# Editing a nanobody against a helix-turn-helix protein

The target is a helix-turn-helix protein from Flavobacteriaceae.

Target sequence: MKVYSREELDLLAIQVGCILRLNRLRLNLSQEDLAQQLGINSTKIGRIERAEHICAWNQLLQLWQKLGIDNSKLFLLKEKSQLLSIISQSYKLEKRLNQDKKDYYSFLTKIVETKYKDL

Starting nanobody, numbered sequentially along the chain: QVQLQESGGGLVQPGGSLRLSCAASGDLALLNPVGWYRQAPGHQRELVAVKRYGAPAKYTESVKGRFTISRDNARKMVYLQMNSLKPEDTAVYYCNARLSPTDPYDDDKYNYWGQGTQVTVSS

This is the structural model for those sequences.
């Protein structure tokens, strides 16, 4: 049985947010579009994607079902290169990159690299 | 470890402007969120402004539209532009930042504070 450390659990929260974001962007949905379809606040979608909010398990399932995500391996922590690839794919799909979003993706990449190095 | 140093405080007339600066001794790009707090004599420290990457800045209601938080990662600076200052803005202003803060559990680890700079709005 795999027992994740606190740092690995932090990476899993980041991974979940990144997977949700990538699949939302692949469906060409804004955070507001997704929130409207689920009847929730779009600020909440953003917080979940940035791993700033612990998503309740039933909310997470609602998001997966809506986005068509295969959840069989969601809680299996990916290799660093795989998570960085997910982040890069999301960056390429962003339609309106302002400087704050560019800074966010740069920060996210740095944090992922740092957290994997500390494992 | 990160050290934060505020500057730019002083005495100003009501309606005036000040720009507070916060110099970081480490890689500012890794600090998220960054923010400003203030404390008037006899009061608790209160949030003034906070900025997270990828989200709009948030301000306490009494300063919305008058204050603007910004950051310059290349110069390792966080700023607070304070316009239309009022006597109730008189306080010691503190710079705040967290190192590596994707922490959904709101852990205070790596929470850094400056020593403060006094802002006094006369009358």
């Amino acid at each position: 049985m795999k027992v994740y450390s606190r740092e690995e659990l932090d990476l899993l929260a980041i991974q979940v947010g990144c997977i949700l974001r990538l699949n939302r962007l692949r469906l060409n949905l804004s955070q507001e579009d997704l929130a409207q379809q689920l009847g929730i606040n779009s600020t909440k979608i953003g917080r979940i994607e940035r791993a700033e909010h612990i998503c309740a398990w039933n909310q997470l399932l609602q998001l997966w079902q809506k986005l068509g995500i295969d959840n069989s391996k969601l809680f299996l922590l990916k290799e660093k290169s795989q998570l960085l690839s997910i982040i890069s794919q999301s960056y390429k799909l962003e339609k309106r990159l302002n400087q704050d979003k560019k800074d966010y993706y740069s920060f996210l990449t740095k944090i992922v690299e740092t957290k994997y190095k500390d494992l | 470890q990160v050290q934060l140093q505020e500057s730019g405080g002083g005495l100003v007339q009501p309606g005036g402007s000040l720009r507070l600066s916060c110099a970081a001794s480490g890689d500012l790009a890794l600090l998220n969120p960054v923010g400003w707090y203030r404390q008037a004599p006899g009061h608790q420290r209160e949030l003034v402004a906070v900025k997270r990457y990828g989200a709009p800045a948030k301000y306490t209601e009494s300063v919305k539209g008058r204050f603007t938080i910004s950051r310059d990662n290349a110069r390792k600076m966080v700023y607070l532009q304070m316009n239309s200052l009022k006597p109730e803005d008189t306080a010691v202003y503190y710079c705040n930042a967290r190192l590596s803060p994707t922490d959904p559990y709101d852990d205070d680890k790596y929470n850094y504070w400056g020593q403060g700079t006094q802002v006094t709005v006369s009358s």

Every structure and binding outcome here is a computer prediction, not a measurement.

## Trial 1

What happens on changing binder Asn32 to Ala and Ser100 to Tyr? Asn32 rests against target Phe107, while Ser100 has no stable partner.

Result: Predicted affinity decreases, so the starting design remains the incumbent. Ala32 keeps its contact and Tyr100 reaches target Ile14, Arg50, Phe107 and Ile111. However, the binder shifts and its Gly54 loses backbone hydrogen bonds to target Arg50 and Asp100, which may outweigh the gains.

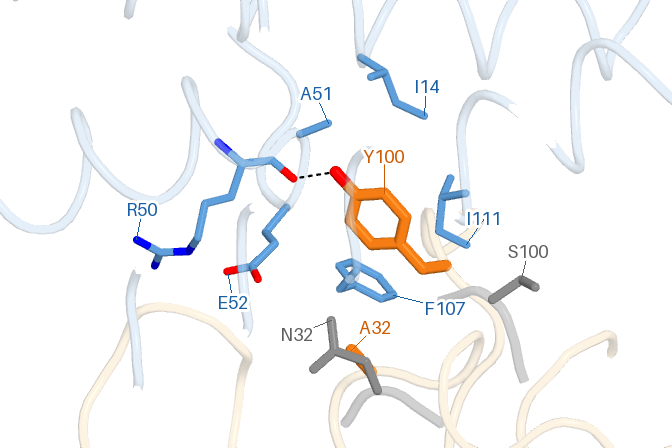
Ser100 to Tyr and Asn32 to Ala, with old side chains gray, new ones orange, and target residues including Arg50 and Phe107 blue. In every panel, a dashed line is a polar contact in that particular model; the text follows the consensus of the predictions, so the two can differ.

## Trial 2

What about binder Asp103 to Pro and Pro104 to Leu, in CDR3? Asp103 forms a salt bridge with target Arg6 but lies near target Asp10; Pro104 touches target Ile54.

Result: Computed binding goes up, and both edits are kept. Pro103 meets target Glu52 and Ile54, Leu104 adds target Leu9, and binder Thr102 hydrogen-bonds to Asp10. Less charge repulsion and more nonpolar contact could both contribute.

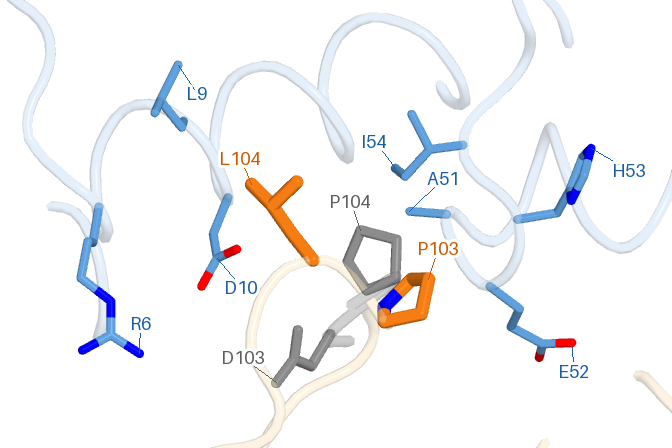
Pro104 to Leu and Asp103 to Pro beside target Leu9, Asp10 and Ile54.

## Trial 3

Binder Thr102 hydrogen-bonds to target Asp10, and binder Asp107 pairs with target Arg6. How do Thr102 to Val and Asp107 to Glu fare?

Result: The pair is predicted to diminish binding and is dropped. Both interactions disappear, probably because valine lacks a hydroxyl and the longer glutamate misplaces its charge.

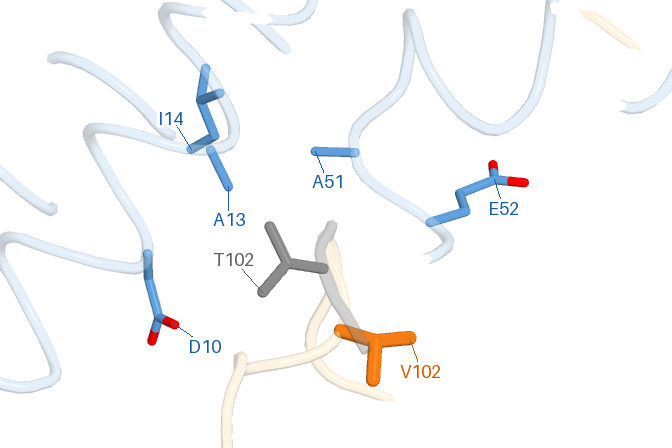
Thr102 to Val near target Asp10, Ala51 and Glu52.

## Trial 4

What follows from binder Asp27 to Trp and Asn32 to Gln, in CDR1? Asp27 makes a salt bridge with target Lys110, and Asn32 contacts target Phe107.

Result: Predicted affinity decreases sharply, and the incumbent stays. Gln32 still meets Phe107, but Trp27 finds no lasting contact, making the lost bridge a plausible cause.

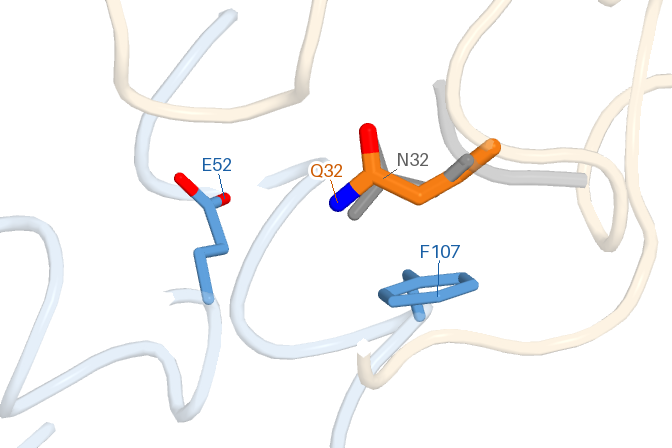
Asn32 to Gln with target Glu52 and Phe107.

## Trial 5

Binder Tyr53, in CDR2, lies against target Asp103, Tyr104 and Phe107; binder Pro103 meets target Glu52 and Ile54. What do Tyr53 to Gly and Pro103 to Ile do?

Result: Computed binding goes down steeply, and neither edit is kept. The binder cannot be placed reliably. Stripping a side chain from the aromatic patch may be responsible, though Ile103 could contribute.

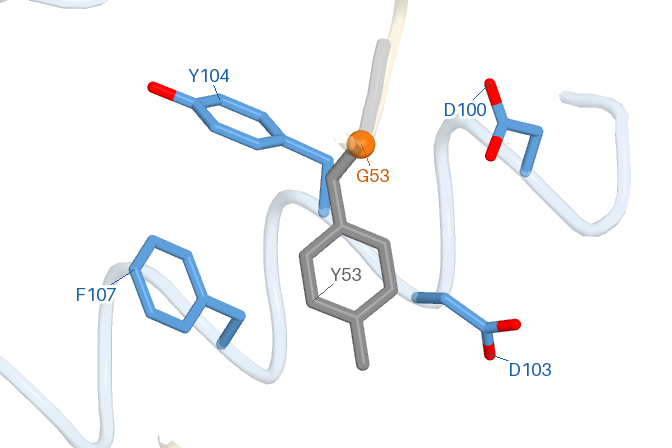
Tyr53 to Gly facing target Asp103, Tyr104 and Phe107.

## Trial 6

Binder Tyr105 leans on target Arg6 and Asp10. What is the effect of Tyr105 to Gly?

Result: Predicted affinity is about the same, and the incumbent stays. Gly105 only grazes Arg6, suggesting that the ring adds little here.

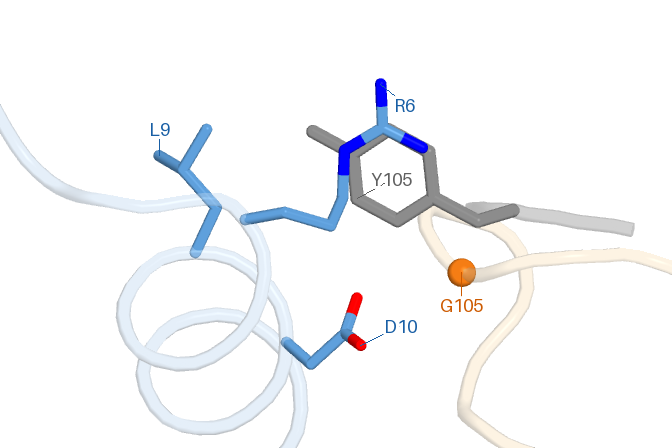
Tyr105 to Gly beside target Arg6, Leu9 and Asp10.

## Trial 7

What about binder Tyr53 to Leu, at the contact with target Asp103, Tyr104 and Phe107?

Result: Predicted affinity increases, and this design becomes the incumbent. Leucine touches the same residues, so the contacts alone do not explain the gain. The patch may prefer a wholly nonpolar partner.

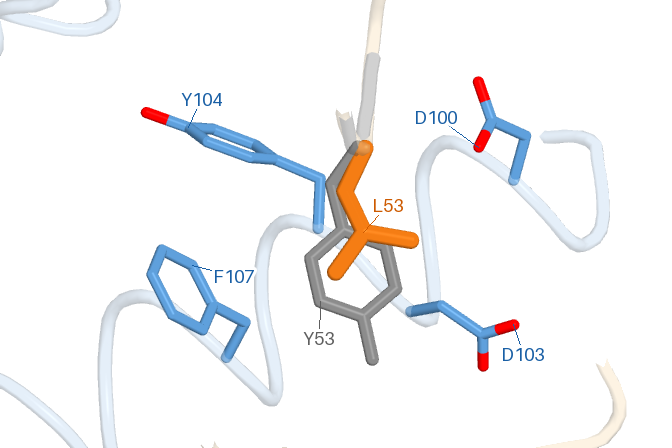
Tyr53 to Leu against target Asp103, Tyr104 and Phe107.

## Trial 8

Binder Leu53 now covers target Asp103, Tyr104 and Phe107. How does Leu53 to Arg compare?

Result: The edit is predicted to diminish binding greatly, and leucine stays. No dependable bound arrangement emerges. Despite the nearby aspartates, this site seems to want hydrophobic contact more than positive charge.

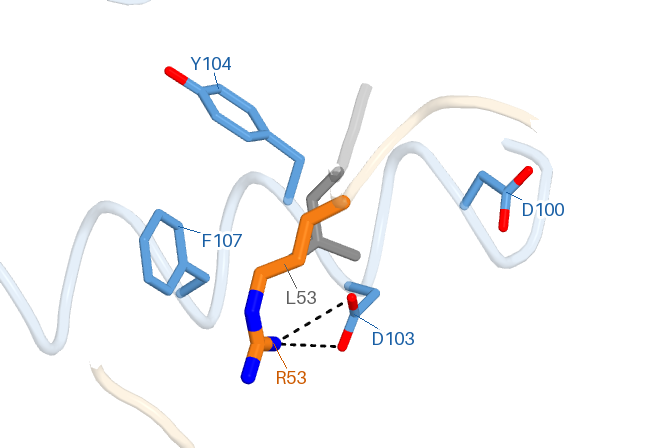
Leu53 to Arg with target Asp100, Asp103, Tyr104 and Phe107.

## Trial 9

What comes of binder Asn32 to Gly and Tyr105 to Glu? Asn32 touches target Phe107, while Tyr105 touches target Arg6 and Asp10.

Result: Computed binding goes down markedly, and both edits are dropped. Gly32 only brushes target Glu52, Glu105 has no stable partner, and the binder shifts, its Asp27 and Leu30 leaving target Lys110. Added flexibility at 32 or an acid near Asp10 might be the cause.

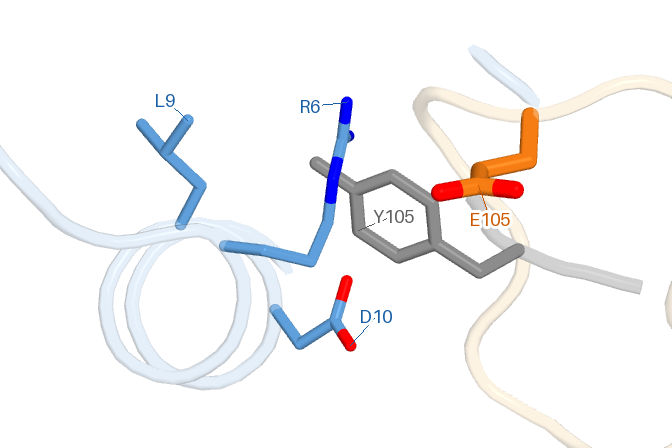
Tyr105 to Glu near target Arg6, Leu9 and Asp10.

## Trial 10

Binder Asn32 sits against target Phe107, and binder Arg52 skims target Glu52. What happens with Asn32 to Trp and Arg52 to Gln?

Result: Predicted affinity decreases greatly, leaving the incumbent in place. Trp32 spreads over target Tyr104, Phe107, Leu108 and Ile111, and Gln52 contacts Glu52. Binder Asp27 loses its bridge to target Lys110, a cost the added contacts may not repay.

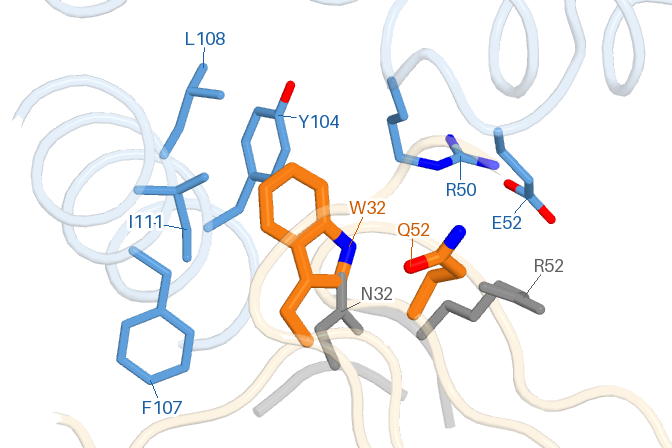
Asn32 to Trp and Arg52 to Gln among target Glu52, Tyr104 and Phe107.

## Trial 11

Binder Asp27 pairs with target Lys110. What does Asp27 to Glu do?

Result: Computed binding holds about level, and aspartate stays. Glu27 keeps the salt bridge, so charge appears to matter more than length here.

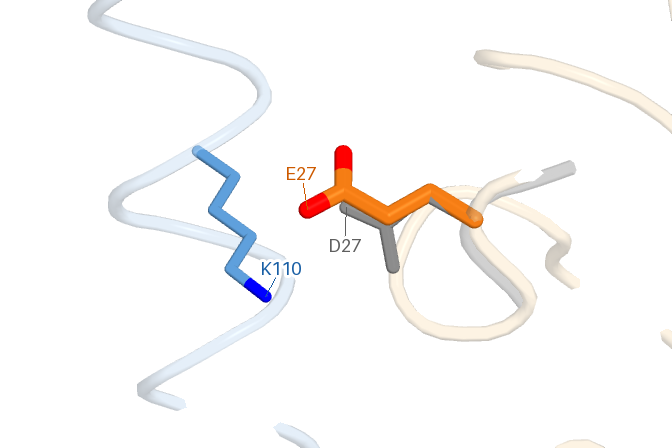
Asp27 to Glu beside target Lys110.

## Trial 12

How do binder Gly54 to Tyr and Pro103 to Gln fare? The Gly54 backbone hydrogen-bonds to target Arg50 and Asp100; Pro103 contacts target Ala51, Glu52 and His53.

Result: Predicted affinity is essentially unchanged, and neither edit is kept. Tyr54 preserves the backbone bonds and adds target Glu94, Lys101, Tyr104 and Tyr105, while Gln103 retains only Glu52. Gains and losses may cancel.

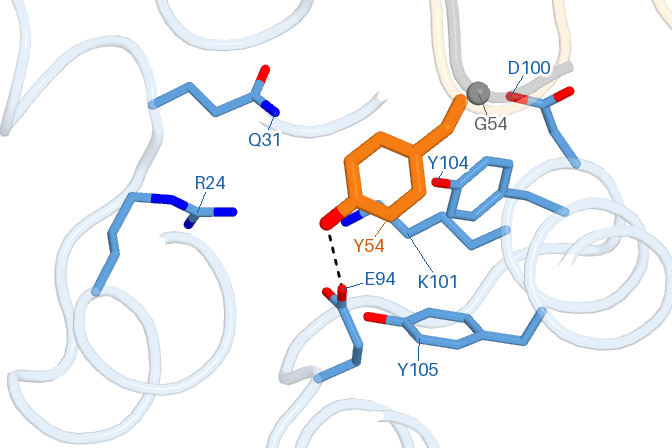
Gly54 to Tyr with target Glu94, Asp100, Lys101 and Tyr104.

## Trial 13

Binder Leu30 rests on target Lys110 and Ile111, and binder Asn32 on target Phe107. What about Leu30 to Phe and Asn32 to Tyr?

Result: Computed binding goes down sharply, and the incumbent stays. Both rings contact Phe107, and Tyr32 hydrogen-bonds to target Glu52. Binder Asp27 again parts from Lys110, perhaps because the extra bulk displaces CDR1.

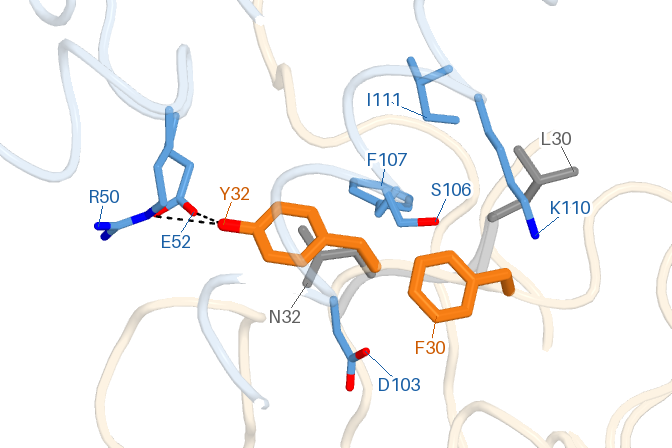
Leu30 to Phe and Asn32 to Tyr near target Glu52, Phe107 and Lys110.

## Trial 14

What does binder Leu30 to Met do, where leucine touches target Lys110 and Ile111?

Result: Predicted binding hardly moves, and leucine stays. Met30 keeps only Lys110, suggesting that the Ile111 contact is dispensable.

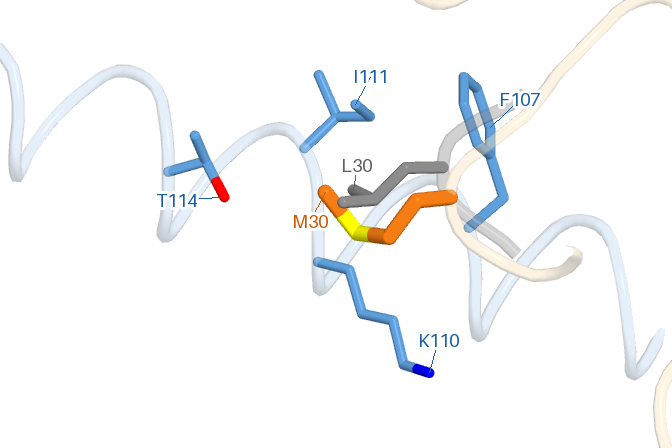
Leu30 to Met beside target Lys110 and Ile111.

## Trial 15

Binder Ala29 touches target Lys110, and binder Leu53 meets target Asp103, Tyr104 and Phe107. What follows from Ala29 to Ser and Leu53 to Phe?

Result: The pair is predicted to boost binding and joins the incumbent. Ser29 hydrogen-bonds to Lys110, and Phe53 covers the same patch as leucine. Binder Ala55 and Ser100 gain hydrogen bonds to target Asp100 and Asp10, respectively. The new bonds, the nonpolar ring or both may help.

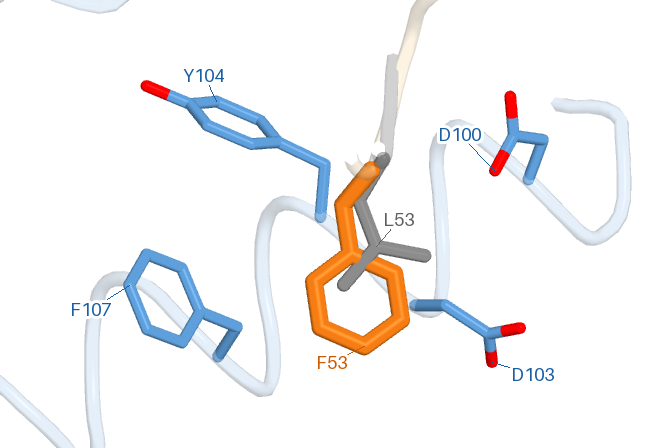
Leu53 to Phe facing target Asp103, Tyr104 and Phe107.

## Trial 16

What happens with binder Gly54 to Pro and Tyr105 to Phe? The Gly54 backbone hydrogen-bonds to target Asp100, and Tyr105 to the backbone of target Arg6.

Result: Predicted affinity decreases steeply, and both edits are dropped. Pro54 touches target Arg50, Lys101 and Tyr104, and Phe105 touches target Arg6 and Leu9, but both hydrogen bonds vanish, as does binder Ala55's bond to Asp100. Proline, lacking a backbone NH, is the likelier cause, since position 105 tolerates glycine in trial 6.

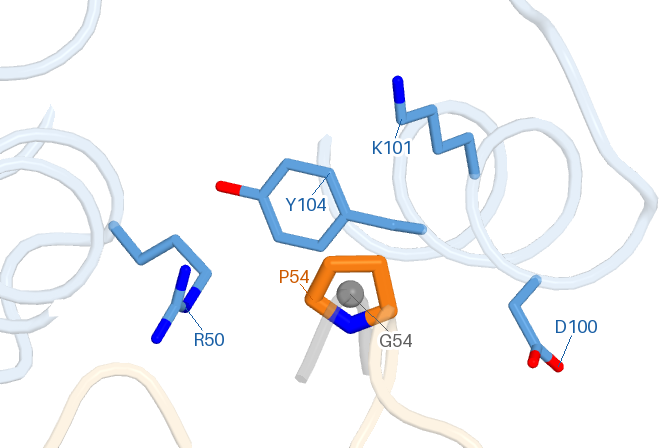
Gly54 to Pro among target Arg50, Asp100, Lys101 and Tyr104.

## Trial 17

Binder Leu31 has no consistent contact with the target. How does Leu31 to Gln fare?

Result: Computed binding goes down greatly, and leucine stays. There is no trustworthy complex to explain why; Leu31 may support the shape of CDR1.

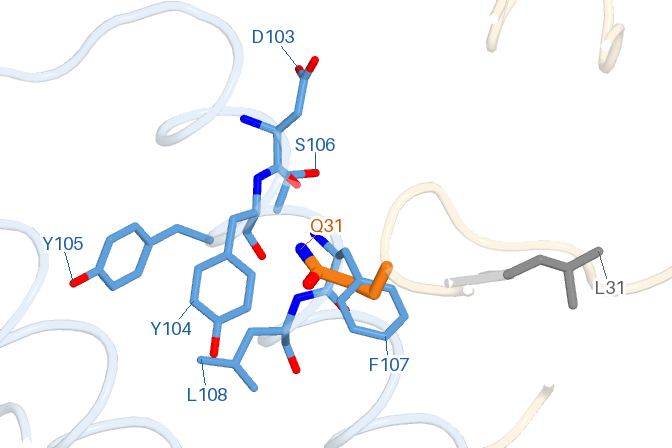
Leu31 to Gln, overlaid on the incumbent's pose, with target Tyr104, Phe107 and Leu108.

## The final design

The best design comes from trial 15, with predicted binding far better than at the start. It carries Ala29 to Ser, Tyr53 to Phe, Asp103 to Pro and Pro104 to Leu.

Final sequence: QVQLQESGGGLVQPGGSLRLSCAASGDLSLLNPVGWYRQAPGHQRELVAVKRFGAPAKYTESVKGRFTISRDNARKMVYLQMNSLKPEDTAVYYCNARLSPTPLYDDDKYNYWGQGTQVTVSS

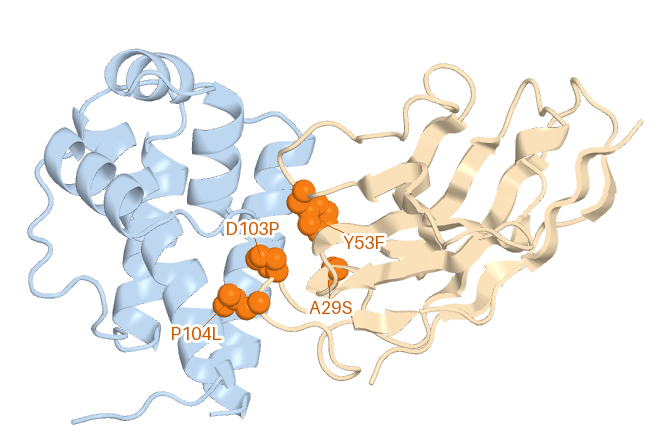
The final complex, with the target pale blue, the binder pale orange and side chains that differ from the start as orange spheres.

## What this target wants

In CDR2, the predictions favor a nonpolar Leu or Phe at 53 against target Tyr104 and Phe107, and a backbone at 54 and 55 free to hydrogen-bond to target Asp100.

In CDR1, they favor an acid at 27, Ser29, and Leu or Met at 30, all around target Lys110, with Leu31 and Asn32 retained. Every replacement of Asn32 accompanies lower predicted affinity, though always alongside another edit.

In CDR3, they favor Ser100 and Thr102 hydrogen-bonding to target Asp10, Asp107 pairing with target Arg6, and the nonpolar Pro103 and Leu104 together near target Ile54.

They disfavor binder Arg53 and Gln31 and, on evidence from paired edits, Gly53, Pro54 and an acid at 103. Bulky additions that come at the expense of existing salt bridges or backbone hydrogen bonds tend to lower computed binding.